Scientist: The starting design is an 80-residue minibinder against a Uma2 family endonuclease from Cyanophyceae.

Target: MKIRCIANTGKDLPENYLDPAVYLTKDTEFQLTVGKEYTVYSFKVWQETVWYYICDDAYLYYPQQNPAPLFEVVDSRVSQYWQVKIAATGLLRVAFVQWFADPYFYDKLTDQEETEVAIFEQMKELMDIEAELPNLNSPHPEVIAI

Binder: MREELRALVARFIEALRVAFGDPRQLKTLADRREILAMMGFLQGAYDRLLAGDDSAALERAIARRLARIKRSRKERRARQ

The predicted pose of the binder on its target:
Amino acid sequence: MKIRCIANTGKDLPENYLDPAVYLTKDTEFQLTVGKEYTVYSFKVWQETVWYYICDDAYLYYPQQNPAPLFEVVDSRVSQYWQVKIAATGLLRVAFVQWFADPYFYDKLTDQEETEVAIFEQMKELMDIEAELPNLNSPHPEVIAI
Amino acid sequence: MREELRALVARFIEALRVAFGDPRQLKTLADRREILAMMGFLQGAYDRLLAGDDSAALERAIARRLARIKRSRKERRARQ
């Protein structure tokens, strides 16, 4: 899955994405370049909001969430590495298996633990290669004659 | 629960500002990595809360990270 940045501030974010308590406002500046494409490594759906985990322009070693309205989808393919997890709260998450195998995977990754950093680097490489493959999906797929 | 999280997030961000100052004035890659690690912690903690995890565990995790911010500030000052 690949997305292209169409905005890099909170100016045009829908109101349901805004939360001043966590510094998500119309004045928020995102570390994104308008027109740049990003590979999506994970995403979540919470109530009426969607968030993409990408390596933004400030990326060092972990992917960071960004609100979906800042982007348009340019490659809608579902990664072969993705699994879906739905919590009883209604939180929907899509990520590679190692992200879910340990409930604290993301915490350990952001805390710079060697194992989780190495896992993310490996999965980033695989998913970046996957996203660079030609998109052979057709709006009119061939029908096999019976 | 959202109000309690906001209060904790506000204290955590204030501690980061006190420890690191203006992000545009960060001088080392090590300092940049540390602020990103602390912001990444907030994101992971929020996602666990949304998944239904215990808020008391979240509060303890924030307290441990605050202690790390204070030690990091001390170590940076000692190197200056």

How does it sit?

Colleague: All structures and outcomes here are computed predictions, not assay measurements. The binder's second helix supplies most contacts: Leu36 lies against target Leu60, Asp47 pairs with target Lys44, and Arg48 with target Asp107. Helix 1 meets the target loop around Val22, while helix 3 reaches target Asp111.

Scientist: In the first round, are binder leucine 36 to arginine and leucine 50 to glutamate tolerated without loss of affinity?

Colleague: Yes, predicted affinity is about unchanged, and the start remains the current lead. The binder docks differently: Arg36 hydrogen-bonds to target Gln65 and Asn66, while Glu50 loses leucine's packing against target Trp46 and Leu91. Gains and losses may cancel.

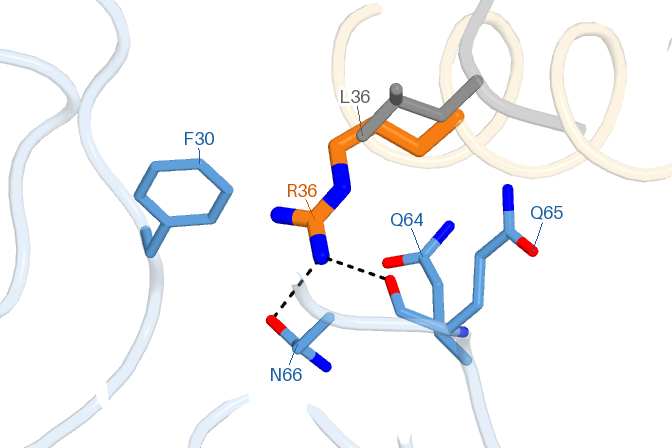
Leucine 36 to arginine near target Gln65 and Asn66, with the old side chain overlaid in gray, the new in orange and target residues in blue. Dashes in these pictures mark polar contacts in a single prediction; the discussion ignores those that don't recur across predictions.

Scientist: Tighter or looser after isoleucine 35 to phenylalanine, leucine 36 to arginine and alanine 57 to glutamate?

Colleague: Much tighter, by prediction, and this becomes the current lead. Arg36 trades target Leu60 for a salt bridge to target Asp56 and a hydrogen bond to Gln64. Phe35 and Glu57, at previously idle positions, meet target Tyr23 and Tyr104 respectively. All three may contribute.

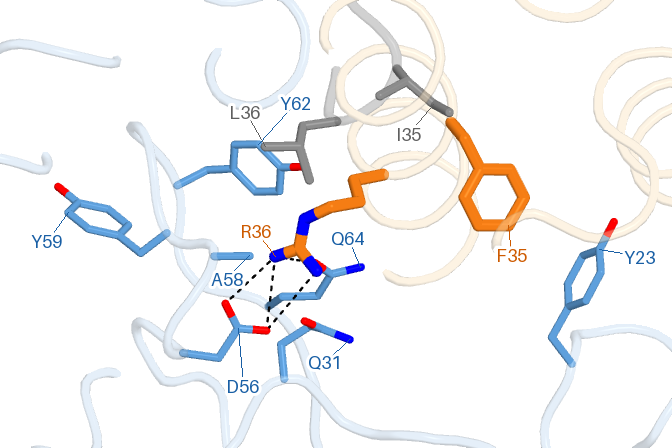
Leucine 36 to arginine and isoleucine 35 to phenylalanine, with target Tyr23, Asp56 and Gln64.

Scientist: What do isoleucine 13 to tryptophan, glutamine 43 to serine and glycine 52 to asparagine do to affinity?

Colleague: They lower predicted affinity sharply. Ser43 bonds to target Tyr53 but seems too short for glutamine's bond to the target's Gln65 backbone. Trp13 exchanges target Ala21 for Tyr23, and Asn52 finds no lasting partner.

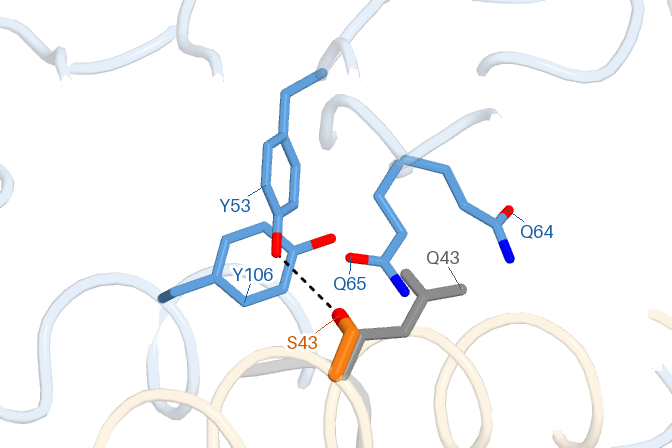
Glutamine 43 to serine, with target Tyr53 and Gln65.

Scientist: How is binding's thermodynamic favourability affected by phenylalanine 35 to isoleucine, arginine 48 to tryptophan and leucine 58 to tryptophan?

Colleague: It falls steeply in the model. Ile35 lets go of target Tyr23, and neutral Trp48 cannot keep the salt bridge to target Asp107. Trp58 rests against target Tyr104, replacing a backbone hydrogen bond.

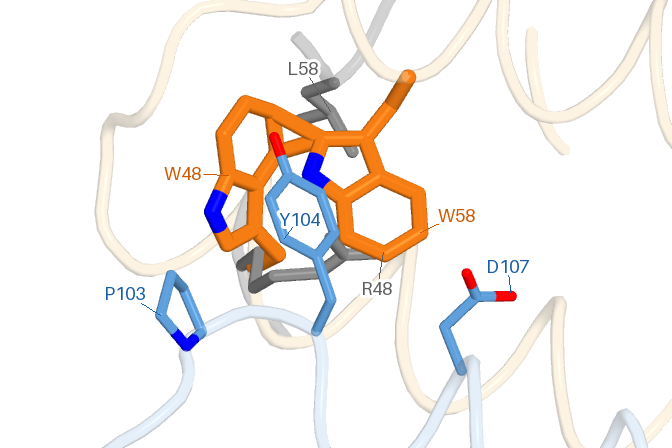
Arginine 48 and leucine 58 to tryptophan, with target Tyr104 and Asp107.

Scientist: Would you expect changing arginine 36, methionine 39 and glycine 40 to alanine to destabilise the complex?

Colleague: Yes, destabilisation is predicted. Ala36 loses arginine's polar network, and Ala39 no longer reaches target Val22 and Tyr23. Ala40 gains packing against target Tyr62 and Tyr106, apparently too little to compensate.

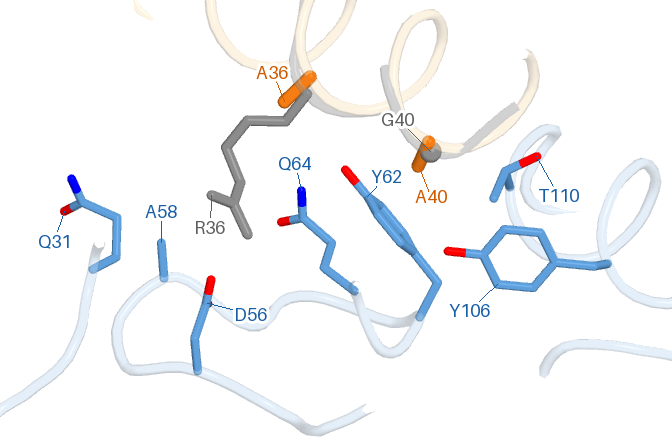
Arginine 36 and glycine 40 to alanine, with target Asp56, Tyr62 and Tyr106.

Scientist: Are leucine 5 to alanine and glutamine 43 to arginine tolerated?

Colleague: No, predicted affinity drops. Arg43 still touches target Gln65 but loses the hydrogen bond to its backbone. Binder position 5 has no lasting target contact either way, though it could affect folding.

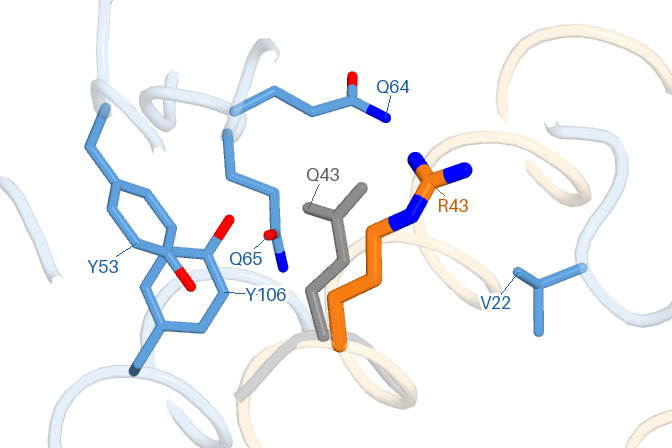
Glutamine 43 to arginine, with target Tyr53 and Gln65.

Scientist: Tighter or looser after phenylalanine 35 to glutamate and alanine 51 to glycine?

Colleague: Much looser, as modelled. The pose shifts, and binder positions 21, 23 and 35 lose their contacts with target Tyr23, suggesting a carboxylate cannot replace the ring. Gly51 remains peripheral but may weaken the helix.

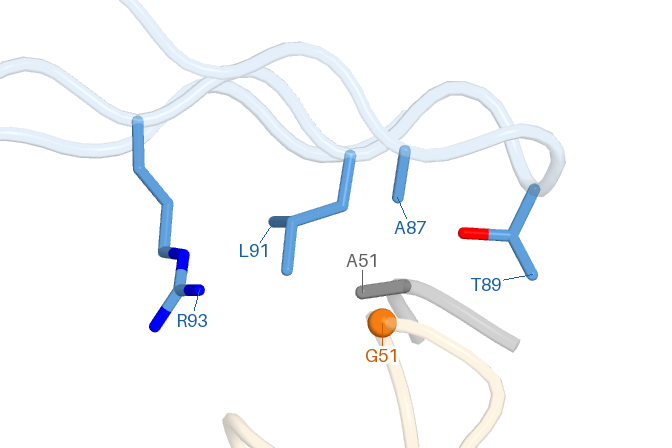
Alanine 51 to glycine, with target Ala87, Thr89 and Leu91.

Scientist: What do leucine 50 to glutamate and arginine 64 to glutamate do to affinity?

Colleague: They raise predicted affinity, and both join the current lead. Unlike in the first round's pose, Glu50 keeps leucine's packing against target Trp46 and Leu91, adding a hydrogen bond to that tryptophan and a salt bridge to target Lys44. That plausibly explains the gain, although Glu64, without a lasting contact, could help indirectly.

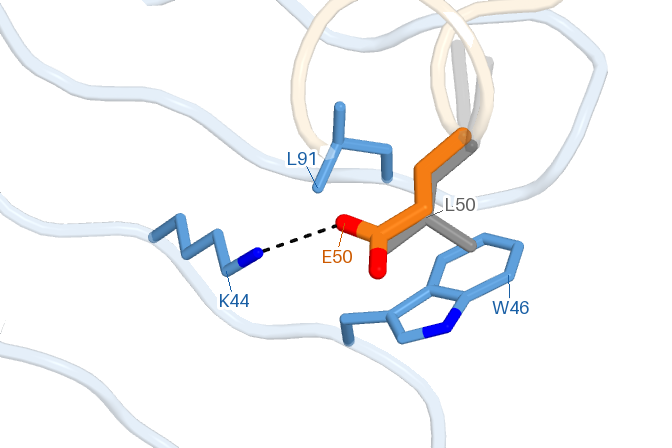
Leucine 50 to glutamate, with target Lys44, Trp46 and Leu91.

Scientist: How does favourability respond to arginine 36 to leucine and glutamate 50 to leucine?

Colleague: Computed favourability goes far down, and the pose shifts. Both leucines pack, but the salt bridges to target Asp56 and Lys44 vanish. Hydrophobic contact seems a poor replacement.

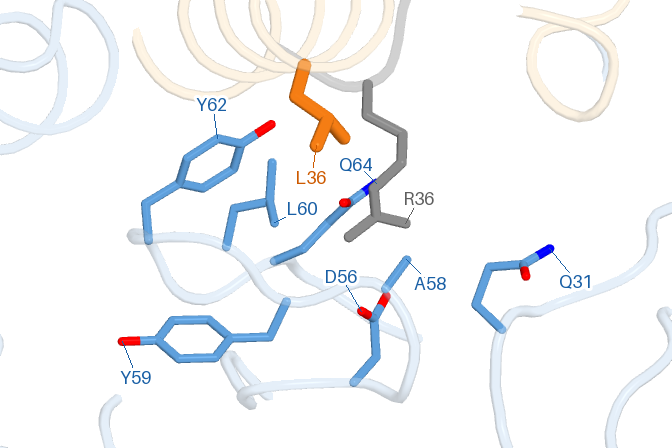
Arginine 36 to leucine, with target Asp56, Leu60 and Tyr62.

Scientist: Would arginine 36 to isoleucine and phenylalanine 41 to glutamine destabilise the complex?

Colleague: Yes, severely, the model predicts. Ile36 keeps target Tyr62 but cannot reproduce the bonds to Asp56 and Gln64. Gln41 only grazes target Asp107, where phenylalanine packs.

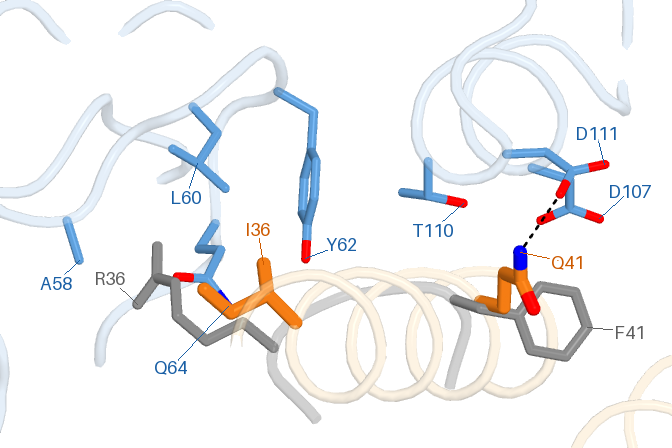
Arginine 36 to isoleucine and phenylalanine 41 to glutamine, with target Tyr62 and Asp107.

Scientist: Are phenylalanine 35 to leucine and glycine 52 to asparagine tolerated?

Colleague: No, much predicted affinity is lost. Leu35 still meets target Tyr23, and Asn52, like glycine, skims target Thr89. Binder Asp47 loses some contacts, but these changes hardly explain so large a drop.

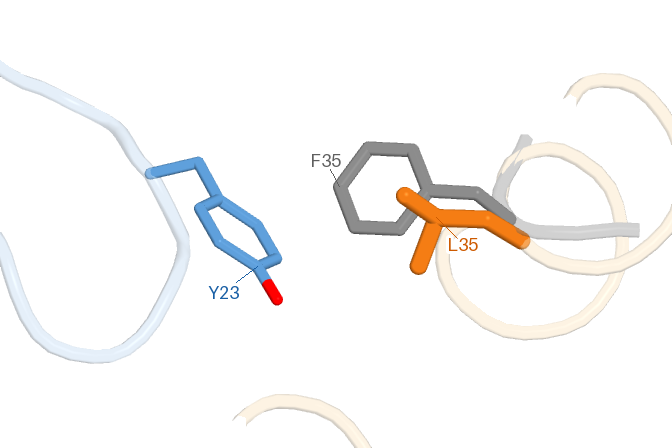
Phenylalanine 35 to leucine, with target Tyr23.

Scientist: Tighter or looser after arginine 17 to isoleucine, arginine 65 to tyrosine and arginine 68 to glutamate?

Colleague: Far looser by prediction, with no reliable placement to inspect. In the current lead, Arg17 bonds to the target backbone at Pro20 and Ala21, while Arg65 and Arg68 pair with target Asp111. Both flanking helices probably lose anchors.

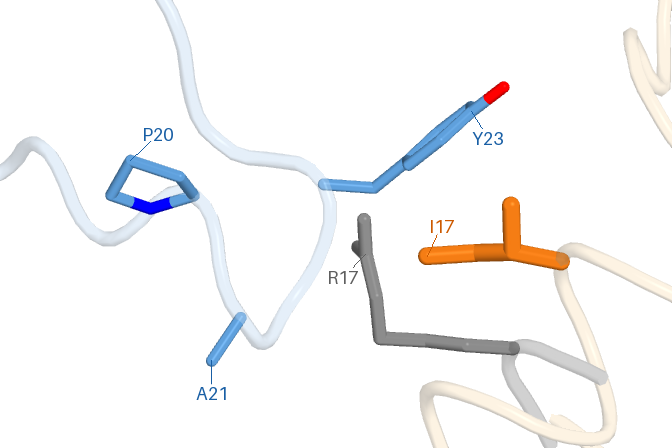
Arginine 17 to isoleucine, with target Pro20, Ala21 and Tyr23.

Scientist: What do arginine 36 to tryptophan and glutamate 50 to lysine do to affinity?

Colleague: They greatly lower modelled affinity. Trp36 retains only a backbone hydrogen bond with target Tyr62. Lys50 still packs but puts positive charge beside target Lys44, presumably turning attraction into repulsion.

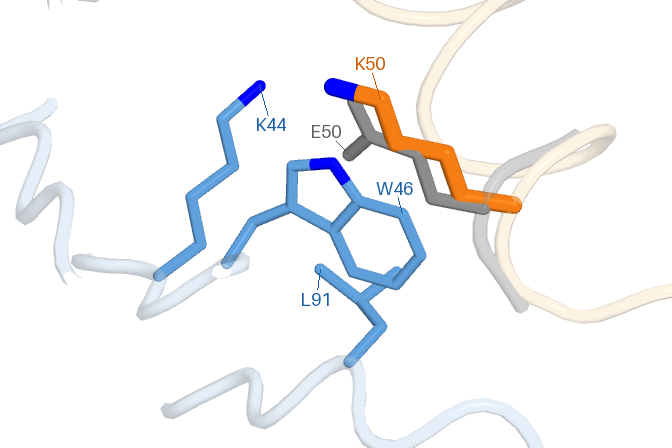
Glutamate 50 to lysine, with target Lys44 and Trp46.

Scientist: How is favourability affected by glycine 40 to serine and phenylalanine 41 to arginine?

Colleague: It is predicted to go down. Ser40 bonds to target Gln64, and Arg41 leaves target Asp107 to pair with Asp111. However, binder Arg36 and Gln43 lose hydrogen bonds with target Tyr62 and Gln65, so the additions may disturb the helix's seating.

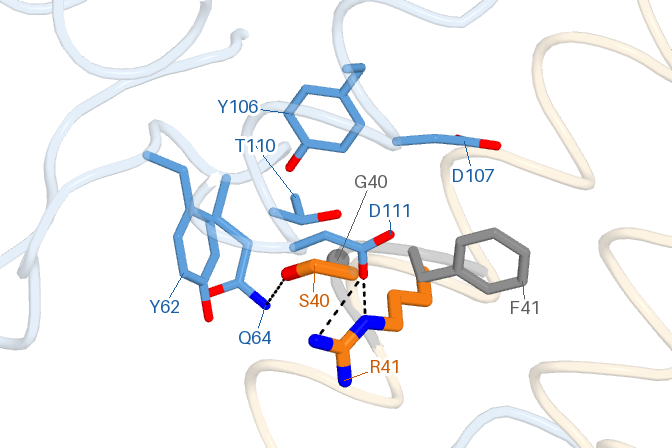
Glycine 40 to serine and phenylalanine 41 to arginine, with target Gln64 and Asp111.

Scientist: Would you expect arginine 36 to leucine and alanine 67 to glutamate to destabilise the complex?

Colleague: Yes, that is the prediction. Leu36 gives up target Asp56, Ala58 and Gln64. Binder position 67 has no lasting contact before or after, making the arginine's loss the likelier cause.

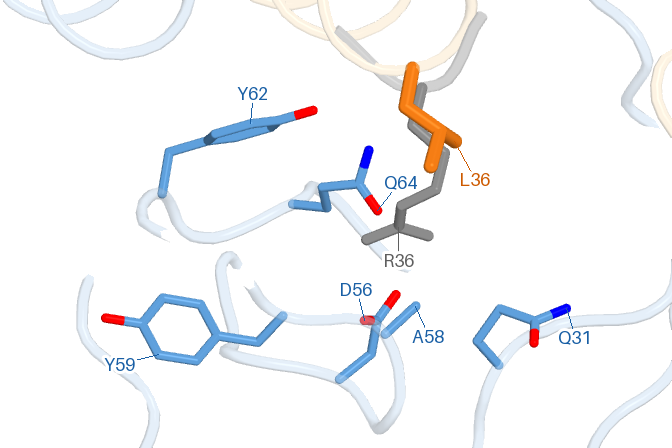
Arginine 36 to leucine, with target Asp56, Ala58 and Gln64.

Scientist: Are leucine 42 to arginine, arginine 48 to methionine and alanine 51 to leucine tolerated?

Colleague: No, computed affinity falls sharply. Arg42 brings charge against the target's nonpolar Val22, and Met48 abandons target Tyr104 and Asp107 for Pro103. Leu51's new packing against target Lys85 and Leu91 apparently cannot compensate.

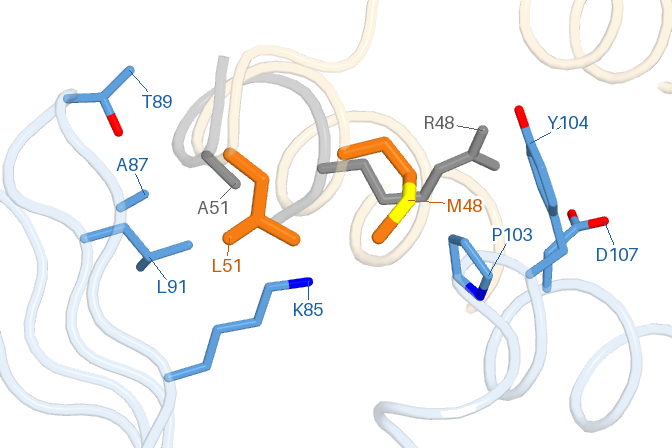
Alanine 51 to leucine and arginine 48 to methionine, with target Leu91, Pro103 and Asp107.

Scientist: Tighter or looser after arginine 24 to glutamate and phenylalanine 41 to isoleucine?

Colleague: Much looser in the model. Where arginine only brushes an acidic target loop, Glu24 sits against its Glu29, probably repelling it. Ile41 also loses the packing against target Asp107.

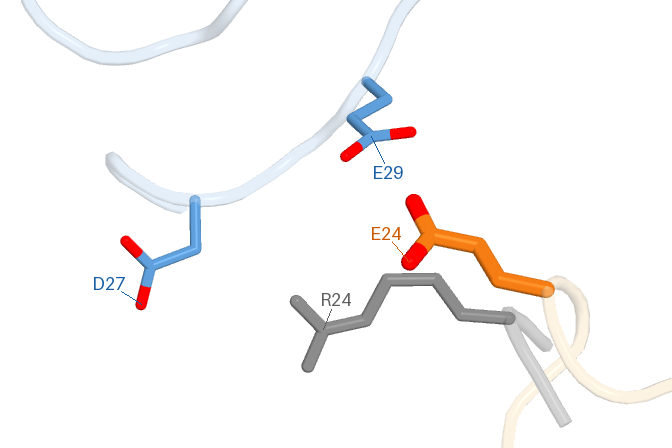
Arginine 24 to glutamate, with target Asp27 and Glu29.

Scientist: What do arginine 17 to leucine and arginine 36 to glutamine do to affinity?

Colleague: They lower predicted affinity, and the pose moves. Leu17 keeps target Tyr23, but its side chain cannot donate hydrogen bonds. Neutral Gln36 bonds to the target's Ala58 backbone but forfeits the salt bridge.

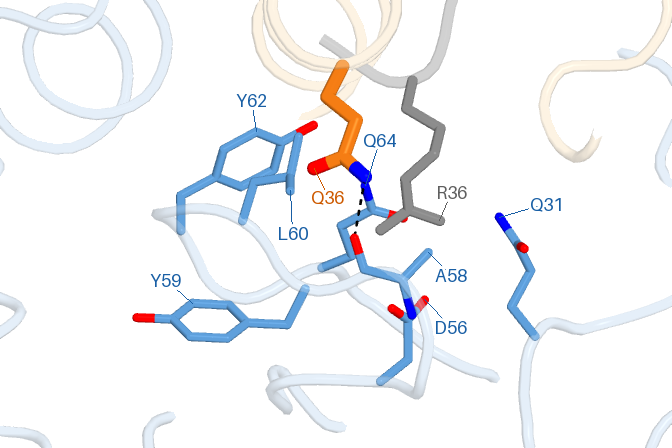
Arginine 36 to glutamine, with target Asp56 and Ala58.

Scientist: How does favourability respond to phenylalanine 35 to isoleucine, alanine 37 to serine and glutamine 43 to isoleucine?

Colleague: Predicted favourability plunges, and no trustworthy pose emerges. The replaced residues engage target Tyr23, Tyr62 and Gln65 respectively, so several supports may fail together.

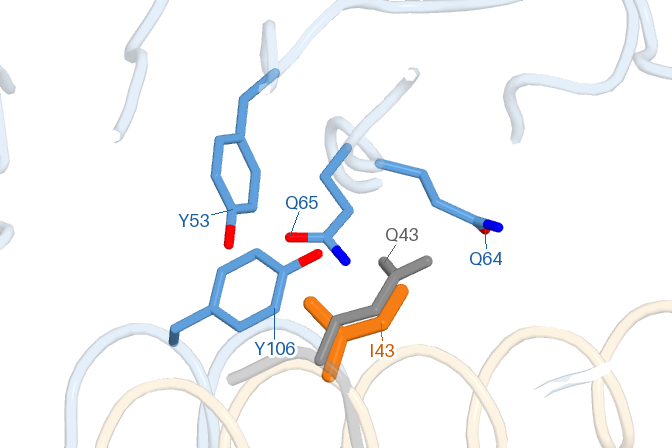
Glutamine 43 to isoleucine, with target Tyr53 and Gln65.

Scientist: Which design is best overall?

Colleague: The one carrying isoleucine 35 to phenylalanine, leucine 36 to arginine, and leucine 50, alanine 57 and arginine 64 each to glutamate. It is predicted to bind far better than the start, with a confidently modelled interface.

Final design: MREELRALVARFIEALRVAFGDPRQLKTLADRREFRAMMGFLQGAYDRLEAGDDSAELERAIAERLARIKRSRKERRARQ

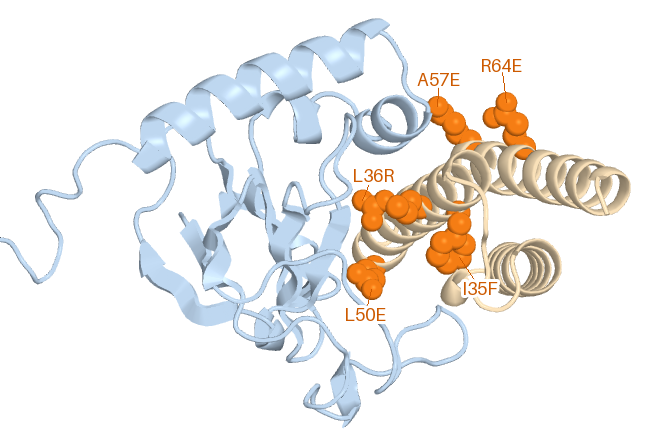
The final complex, with the target pale blue, the binder pale orange and substituted side chains as orange spheres.

Scientist: What does this target want from a binder?

Colleague: Substitutions come in groups, so individual roles are inferred. The predictions favour phenylalanine at binder position 35 against target Tyr23, arginine at 36 for target Asp56 and Gln64, and glutamine at 43 for the target's Gln65 backbone. They favour acidic binder residues at 47 and 50 around target Lys44, and arginines at 17 for the target's loop backbone and at 48, 65 and 68 for target Asp107 and Asp111. Binder Met39, Phe41 and Leu42 supply packing.

They disfavour placing like charges beside target Lys44 or Glu29, trading salt bridges for hydrophobic bulk, and adding contacts at the expense of existing backbone hydrogen bonds.